The target was the transcriptional activator HlyU from Hyphomicrobiales.

Target sequence: MASFLSNILSIFSGGGKSAEPSGTAAEPVEHGGCLIHATPIREGSQFRLAGRIEKDVNGEVLERTFVRADVFTSMDDAVEYTVKKAQQIIDQNGPSLFADGAKSRSA

Starting antibody Fv, numbered sequentially along each chain: VH: QVQLVQSGAEVKKPGSSVKVSCKASGGSFIVSRISWVRQAPGQGLEYLGWIYPWDGDTKYNEKFKGRVTITADKSTSTAYMELSSLRSEDTAVYYCARNLGESLAEEDRDYWGQGTMVTVSS VL: DVVMTQSPLSLPVTLGQPASISCRSSQSLLFIKNHYLLYWFQQRPGQSPRRLIYKASNRASGVPDRFSGSGSGTDFTLKISRVEAEDVGVYYCMQDLGYPITFGQGTKLEIK

Predicted complex (target, then binder):
């Protein structure tokens, strides 16, 4: 049975050249001093909740990425829920989200 | 069919550590959040923290920060919770749970391990 | 932390009669639109908890239709339309909007 885990692994294998998110990139959303980029992952006819949170810290853009188990049949729903999940991540972590200064990591 | 099987009961002395395992079978381990919850005898449920096994991301309840370490081994589909500096009030049944809460989509089910009794006594 | 308060903590019920358990949170549990990150669990004696209700009002797979959840904002209710013998146990509400995840104190349902 073929596994869809390869799409998830390609996101984390780096390079930034993974498959493009379906459709036009959503407008970034500001929240808590961060920029949210909703980038759901197309998996056949469904879209997996995924995105990144960025913050400019002393001229350097730090990044926190996330992928979740949720899938949606509508890209619009996937984008909307991804933005809300990102806002939740920012709110739950507060200052600690970027405190370690890592340039990029998952959250 | 998803099952979570935990390691067996443990009796520990104050000041020591315990490491409980939680082996998943039958489901996709890598995309699931694994949570740890404990229940002291006759008491309610208390959350310890979670891990996303696919990238190792963890978050701990501040009450236990510094004493709890949660890890996962993707090759064996096993999550671990280690609690250090044990006290008598850490006596509890420790549960792992897959996708506890979180699911925003339909059809996901919570799966709980059978629980691991940890007794801390001198 | 988001405080979850259940009422009552002890609930003796006659077989076949309805039961109702209240859960209040210290802040709104709204995630998006009508989706509240509020869950109900049942723990039968000697067993692990199992999910009854997710997102405040959705029955989990395999849960009898005599169980229902309702509420919004900070006030939520679990109802059992006709209590059966196998419903004995402790019922917990849980929230997953704020961190950490927190549970209500539990409501012990007994047959009288």
């Amino acid at each position: 049975m073929a596994s869809f885990l390869s799409n998830i692994l390609s996101i984390f294998s780096g390079g930034g050249k993974s498959a493009e998110p379906s459709g036009t990139a959503a407008e970034p959303v500001e929240h808590g001093g961060c920029l949210i980029h909703a980038t759901p992952i197309r998996e056949g006819s469904q879209f997996r909740l995924a995105g990144r949170i960025e913050k400019d810290v002393n001229g350097e853009v730090l990044e926190r990425t996330f992928v979740r188990a949720d899938v949606f049949t509508s890209m619009d729903d996937a984008v909307e829920y991804t933005v809300k999940k990102a806002q939740q991540i920012i709110d739950q972590n507060g200052p600690s989200l970027f405190a370690d200064g890592a340039k990029s990591r998952s959250a | 069919q998803v099952q979570l099987v935990q390691s067996g009961a443990e009796v520990k002395k104050p000041g020591s550590s315990v490491k409980v395992s939680c082996k998943a079978s039958g489901g996709s381990f890598i995309v699931s959040r694994i949570s740890w919850v404990r229940q002291a005898p006759g008491q309610g449920l208390e959350y310890l923290g979670w891990i996303y096994p696919w990238d190792g991301d963890t978050k701990y309840n501040e009450k236990f920060k510094g004493r709890v370490t949660i890890t996962a081994d993707k090759s064996t589909s096993t999550a671990y919770m280690e609690l250090s500096s044990l006290r008598s009030e850490d006596t509890a049944v420790y549960y792992c749970a897959r996708n506890l809460g979180e699911s925003l989509a339909e059809e996901d089910r919570d799966y709980w391990g059978q629980g691991t009794m940890v007794t801390v006594s001198s | 932390d988001v405080v979850m308060t259940q009422s009552p903590l002890s609930l003796p019920v006659t077989l076949g009669q309805p039961a109702s358990i209240s859960c209040r949170s210290s802040q709104s549990l709204l995630f998006i639109k009508n989706h509240y990150l509020l869950y109900w669990f049942q723990q039968r004696p000697g067993q692990s908890p199992r999910r009854l209700i997710y997102k405040a009002s959705n029955r989990a797979s395999g849960v009898p239709d005599r169980f229902s959840g309702s509420g919004s904002g900070t006030d939520f209710t679990l109802k059992i339309s006709r209590v059966e013998a196998e419903d004995v146990g402790v019922y917990y509400c849980m929230q997953d909007l704020g961190y950490p995840i927190t549970f209500g104190q539990g409501t012990k349902l007994e047959i009288k």

Every structure and binding outcome here was computed rather than measured.

The first design made heavy-chain p.Leu104Phe in CDR-H3, where leucine lay against target Asp70 and Tyr81. Predicted binding was essentially unaffected, and the starting antibody remained the parent, the best design so far. Phenylalanine also reached target Leu49, Phe72 and Lys85, but heavy-chain Ala105 lost its backbone hydrogen bond to target Asp70, perhaps cancelling the gain.

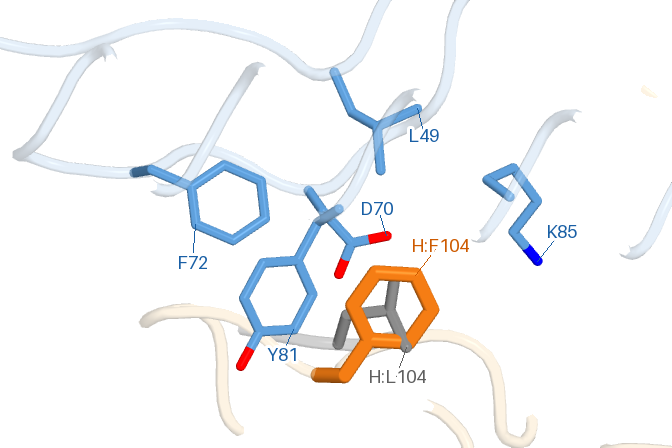
Heavy-chain p.Leu104Phe, with the old side chain gray, the new one orange, and target Leu49, Asp70, Phe72, Tyr81 and Lys85 blue. Throughout, dashed lines are the polar contacts of just the one model drawn; the text follows the consensus of the predictions, so the two can differ.

Light-chain p.Leu37Tyr changed a CDR-L1 leucine that grazed target Gln88. Modelled in complex, the variant seemed a far weaker binder. It could not be placed reliably, so no contacts explained the drop, though tyrosine may have been too bulky.

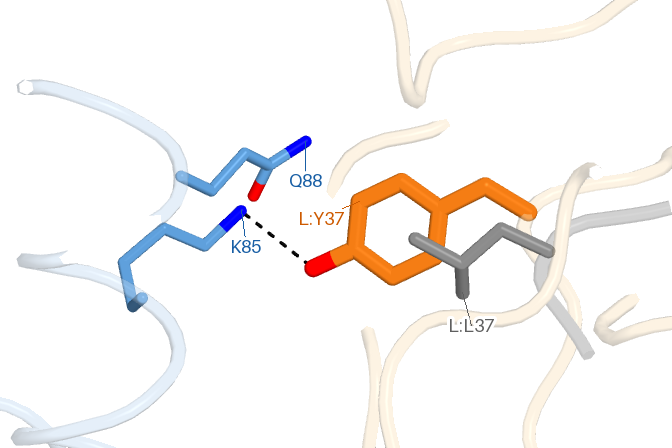
Light-chain p.Leu37Tyr with target Lys85 and Gln88.

Next came heavy-chain p.Ser28Thr + light-chain p.Phe31Ser. The serine only brushed target Leu5, while the phenylalanine rested on a target helix at Lys84, Lys85 and Gln88. This design was predicted to perform far worse than the parent, and its placement was uncertain. Losing the ring's packing was the likelier cause, though neither mutation was tested alone.

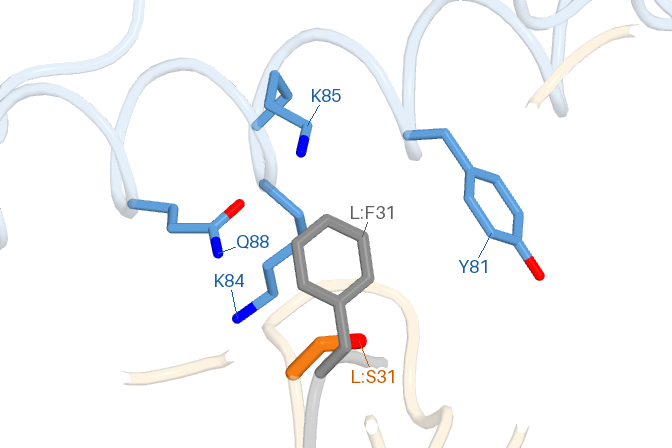
Light-chain p.Phe31Ser, laid onto the parent's pose, with target Tyr81, Lys84, Lys85 and Gln88.

Light-chain p.Ile32Phe + p.His35Ile altered two CDR-L1 residues facing that helix. Isoleucine touched target Glu80, Tyr81 and Lys84, and histidine hydrogen-bonded to that same Tyr81. In the computed complex, the variant bound more favorably than the parent, and both mutations were carried forward. Phenylalanine kept its predecessor's partners, while the new isoleucine met target Tyr81 without a hydrogen bond. Together they may have given the tyrosine ring and neighboring side-chain carbons better nonpolar cover.

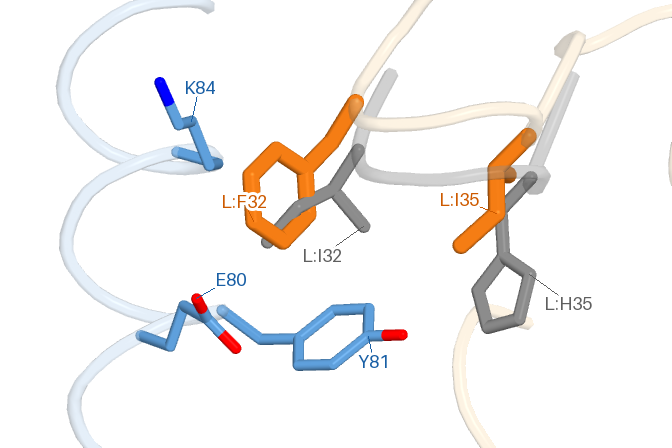
Light-chain p.Ile32Phe + p.His35Ile with target Glu80, Tyr81 and Lys84.

Heavy-chain p.Arg109Asp + light-chain p.Phe31Tyr changed an arginine with no stable target contact and the ring lying on target Tyr81, Lys84, Lys85 and Gln88. Predicted binding was diminished. Tyrosine hydrogen-bonded to the target backbone at Lys84 and Lys85 but no longer packed against Tyr81 or Lys85. That may have been a poor trade, although the heavy-chain charge reversal could also have mattered.

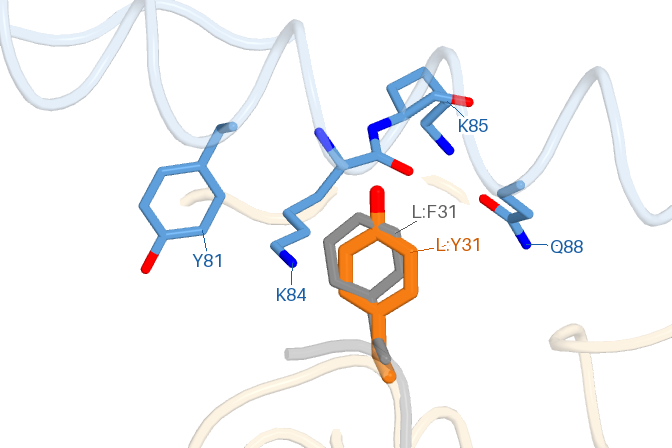
Light-chain p.Phe31Tyr with target Tyr81, Lys84, Lys85 and Gln88.

Light-chain p.Phe31Tyr + p.Tyr99Thr paired the same ring change with a mutation in CDR-L3, where tyrosine leaned on target Gln92. The modelled variant appeared to be a much weaker binder than the parent. The new tyrosine again traded packing for hydrogen bonding, threonine still reached target Gln92, and heavy-chain Glu102 lost its salt bridge to target Arg68. Removing the CDR-L3 ring may have helped unsettle the wider interface.

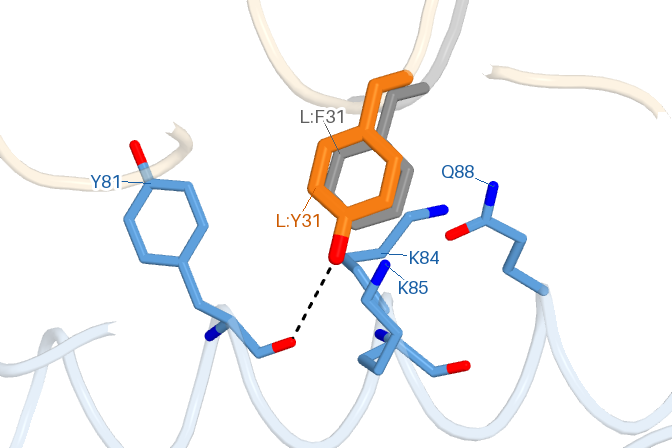
Light-chain p.Phe31Tyr beside target Tyr81, Lys84, Lys85 and Gln88.

Heavy-chain p.Trp54Tyr + light-chain p.Phe32Ile replaced a CDR-H2 tryptophan touching target Phe4, Ile11 and Val67, and restored the original residue beside target Glu80, Tyr81 and Lys84. Against the target, it was predicted to perform worse than the parent. Tyrosine contacted target Ile8, Phe12 and Val67, hydrogen-bonding to the valine's backbone, while isoleucine kept the same helix partners. Reduced cover of the helix or a hydroxyl in a greasy patch could have been responsible.

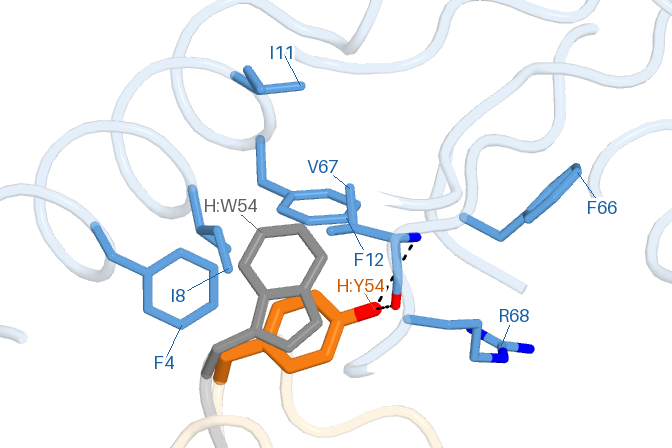
Heavy-chain p.Trp54Tyr with target residues including Phe4, Ile8, Ile11, Phe12 and Val67.

Heavy-chain p.Ser32Gln lengthened a CDR-H1 residue that had no consistent contact with the target. In the model, the variant bound more favorably and became the new parent. Glutamine only skimmed target Ala69, but neighboring heavy-chain Val31 now settled against that alanine, suggesting an indirect benefit through loop positioning.

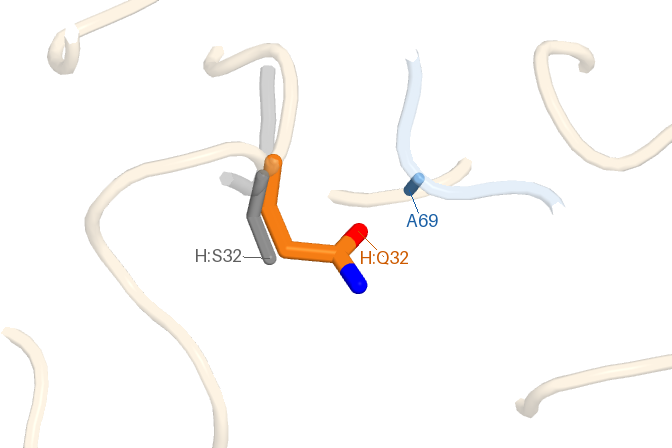
Heavy-chain p.Ser32Gln with target Ala69.

Heavy-chain p.Trp54Ile + light-chain p.Tyr99Phe was examined next. In this parent, the tryptophan touched target Ile8 and Ile11, and the tyrosine touched target Gln92. Predicted binding was enhanced, and both mutations were kept. Isoleucine nestled against target Ile8, Phe12 and Val67, while phenylalanine stayed on target Gln92, now joined by heavy-chain Lys59. A compact nonpolar side chain plausibly suited the greasy patch, though either mutation could have driven the gain.

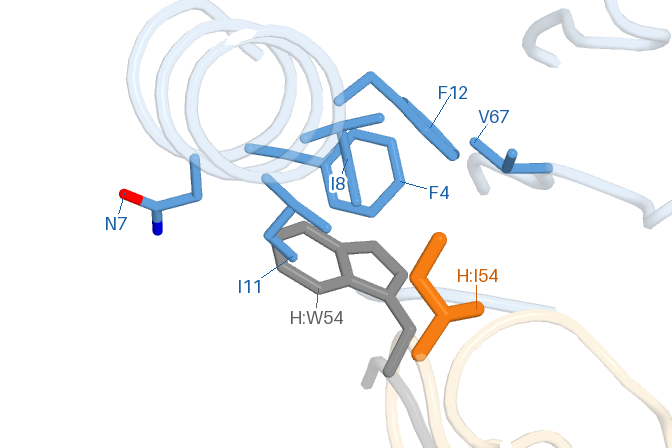
Heavy-chain p.Trp54Ile with target residues including Ile8, Ile11, Phe12 and Val67.

Heavy-chain p.Asp55Tyr + light-chain p.Phe31Asp replaced an aspartate whose backbone hydrogen-bonded to target Ser106, along with the ring on target Lys84, Lys85 and Gln88. Modelled with the target, the variant seemed a far weaker binder, and no dependable arrangement emerged. A negative charge near the lysines may have been no substitute for packing, or the added tyrosine may have crowded its site.

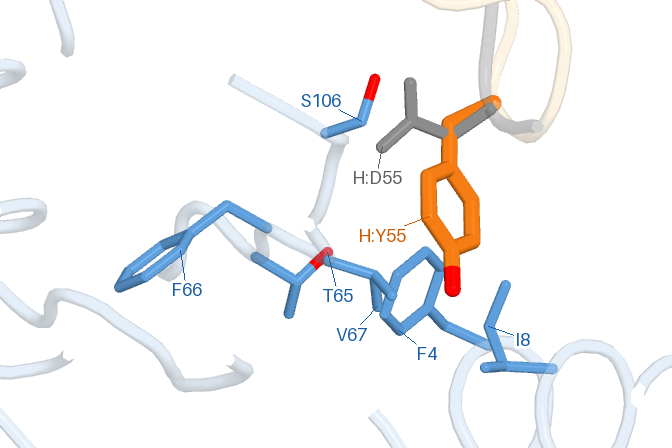
Heavy-chain p.Asp55Tyr, laid onto the parent's pose, with target residues including Thr65, Phe66, Val67 and Ser106.

Heavy-chain p.Asp57Ile changed a CDR-H2 residue resting on the target's last residue, Ala107. It was predicted to perform worse than the parent. Isoleucine made only glancing contact with target Arg105 and Ser106, and heavy-chain Lys59 came away from target Gln92. These mostly polar surroundings probably offered a hydrophobic side chain little.

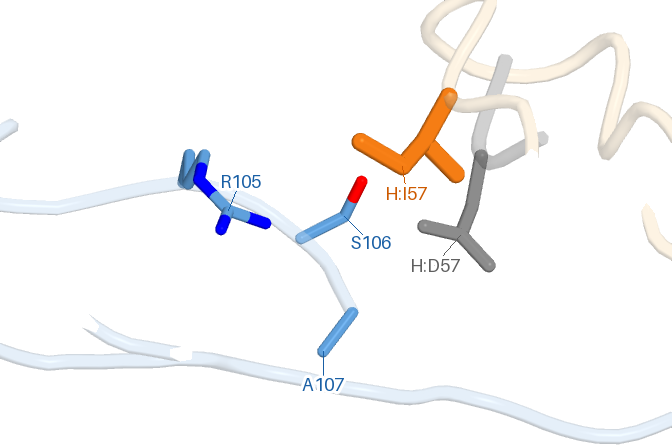
Heavy-chain p.Asp57Ile with target Arg105, Ser106 and Ala107.

Heavy-chain p.Leu100Ile + light-chain p.Leu37Thr replaced two leucines, the first without lasting target contact and the second just reaching target Gln88. In the computed complex, the variant bound less favorably than the parent. Neither new residue engaged the target steadily, so contacts explained little. One or both leucines may have supported the binding loops.

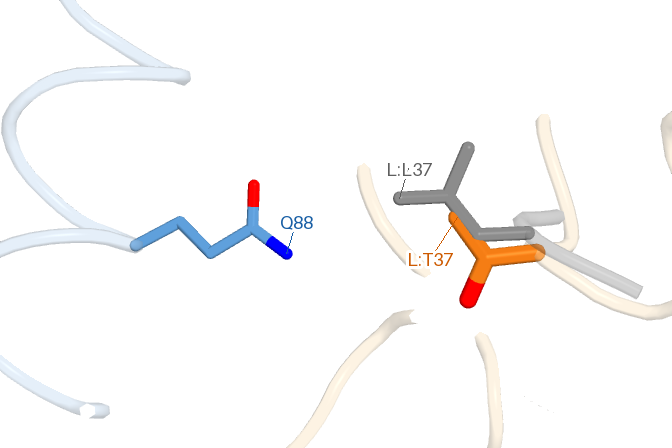
Light-chain p.Leu37Thr with target Gln88.

Heavy-chain p.Ser103Arg put a positive charge where serine lightly touched target Asp70. Predicted binding was about the same, and the parent stayed. Arginine lay against target Ala69 and formed a salt bridge with Asp70, but heavy-chain Glu102 lost its bridge to target Arg68. One ion pair apparently replaced another.

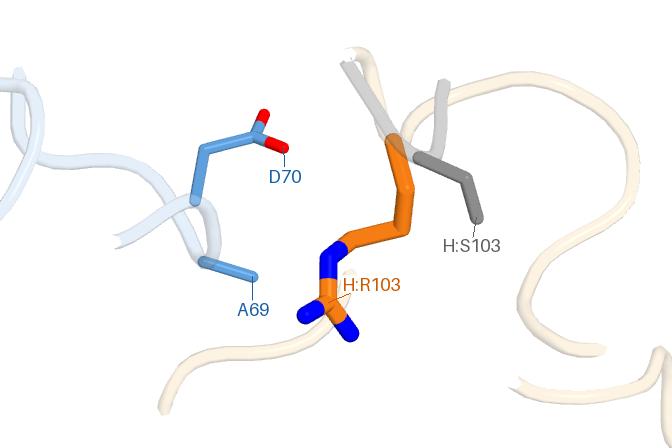
Heavy-chain p.Ser103Arg with target Ala69 and Asp70.

Heavy-chain p.Val31Leu + light-chain p.Phe32Trp enlarged the valine on target Ala69 and the ring on target Glu80, Tyr81 and Lys84. The modelled variant seemed no different as a binder and was not kept. Leucine shifted to target Phe12 and Arg48, while tryptophan found no new partners, suggesting that extra bulk added little.

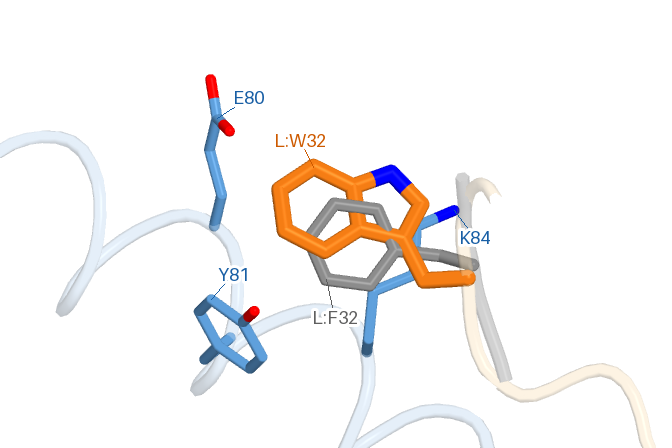
Light-chain p.Phe32Trp with target Glu80, Tyr81 and Lys84.

The best design overall combined heavy-chain p.Ser32Gln + p.Trp54Ile with light-chain p.Ile32Phe + p.His35Ile + p.Tyr99Phe. It was predicted to bind far better than the starting antibody, with a confidently modelled interface.

Final sequence: VH: QVQLVQSGAEVKKPGSSVKVSCKASGGSFIVQRISWVRQAPGQGLEYLGWIYPIDGDTKYNEKFKGRVTITADKSTSTAYMELSSLRSEDTAVYYCARNLGESLAEEDRDYWGQGTMVTVSS VL: DVVMTQSPLSLPVTLGQPASISCRSSQSLLFFKNIYLLYWFQQRPGQSPRRLIYKASNRASGVPDRFSGSGSGTDFTLKISRVEAEDVGVYYCMQDLGFPITFGQGTKLEIK

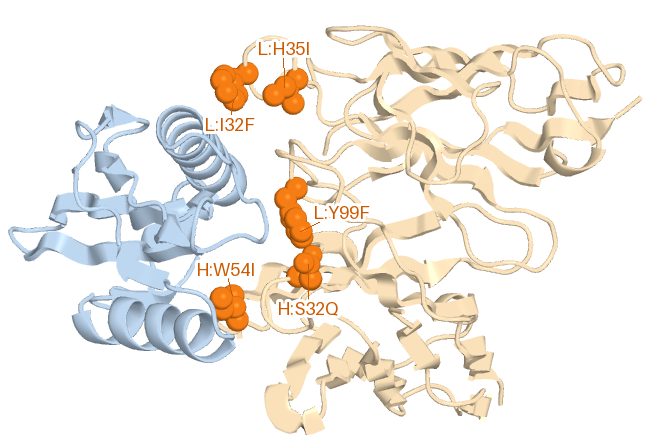
The whole final complex, with the target pale blue, the antibody pale orange, and side chains that differ from the start as orange spheres.

For this target, the predictions favored nonpolar cover of the helix spanning Glu80 to Gln92: phenylalanine at light-chain 31, aromatic rings at light-chain 32 and 99, and isoleucine at light-chain 35. On the heavy chain, they favored isoleucine at 54 against target Ile8, Phe12 and Val67, and glutamine at 32 near target Ala69. Only the glutamine's benefit was seen in isolation.

Polar contacts framed that packing. Heavy-chain Tyr52 and Glu102 held target Arg68, and light-chain Lys33 paired with target Glu80. Backbone hydrogen bonds linked heavy-chain Leu104 and Ala105 to target Asp70, and light-chain Asp96 and Leu97 to target Gln88.

The predictions argued against making heavy-chain Asp57 hydrophobic, replacing light-chain Leu37 with tyrosine or threonine, or making light-chain Phe31 more polar, although much of that evidence came from paired mutations. New contacts that displaced existing ones tended to bring no predicted gain.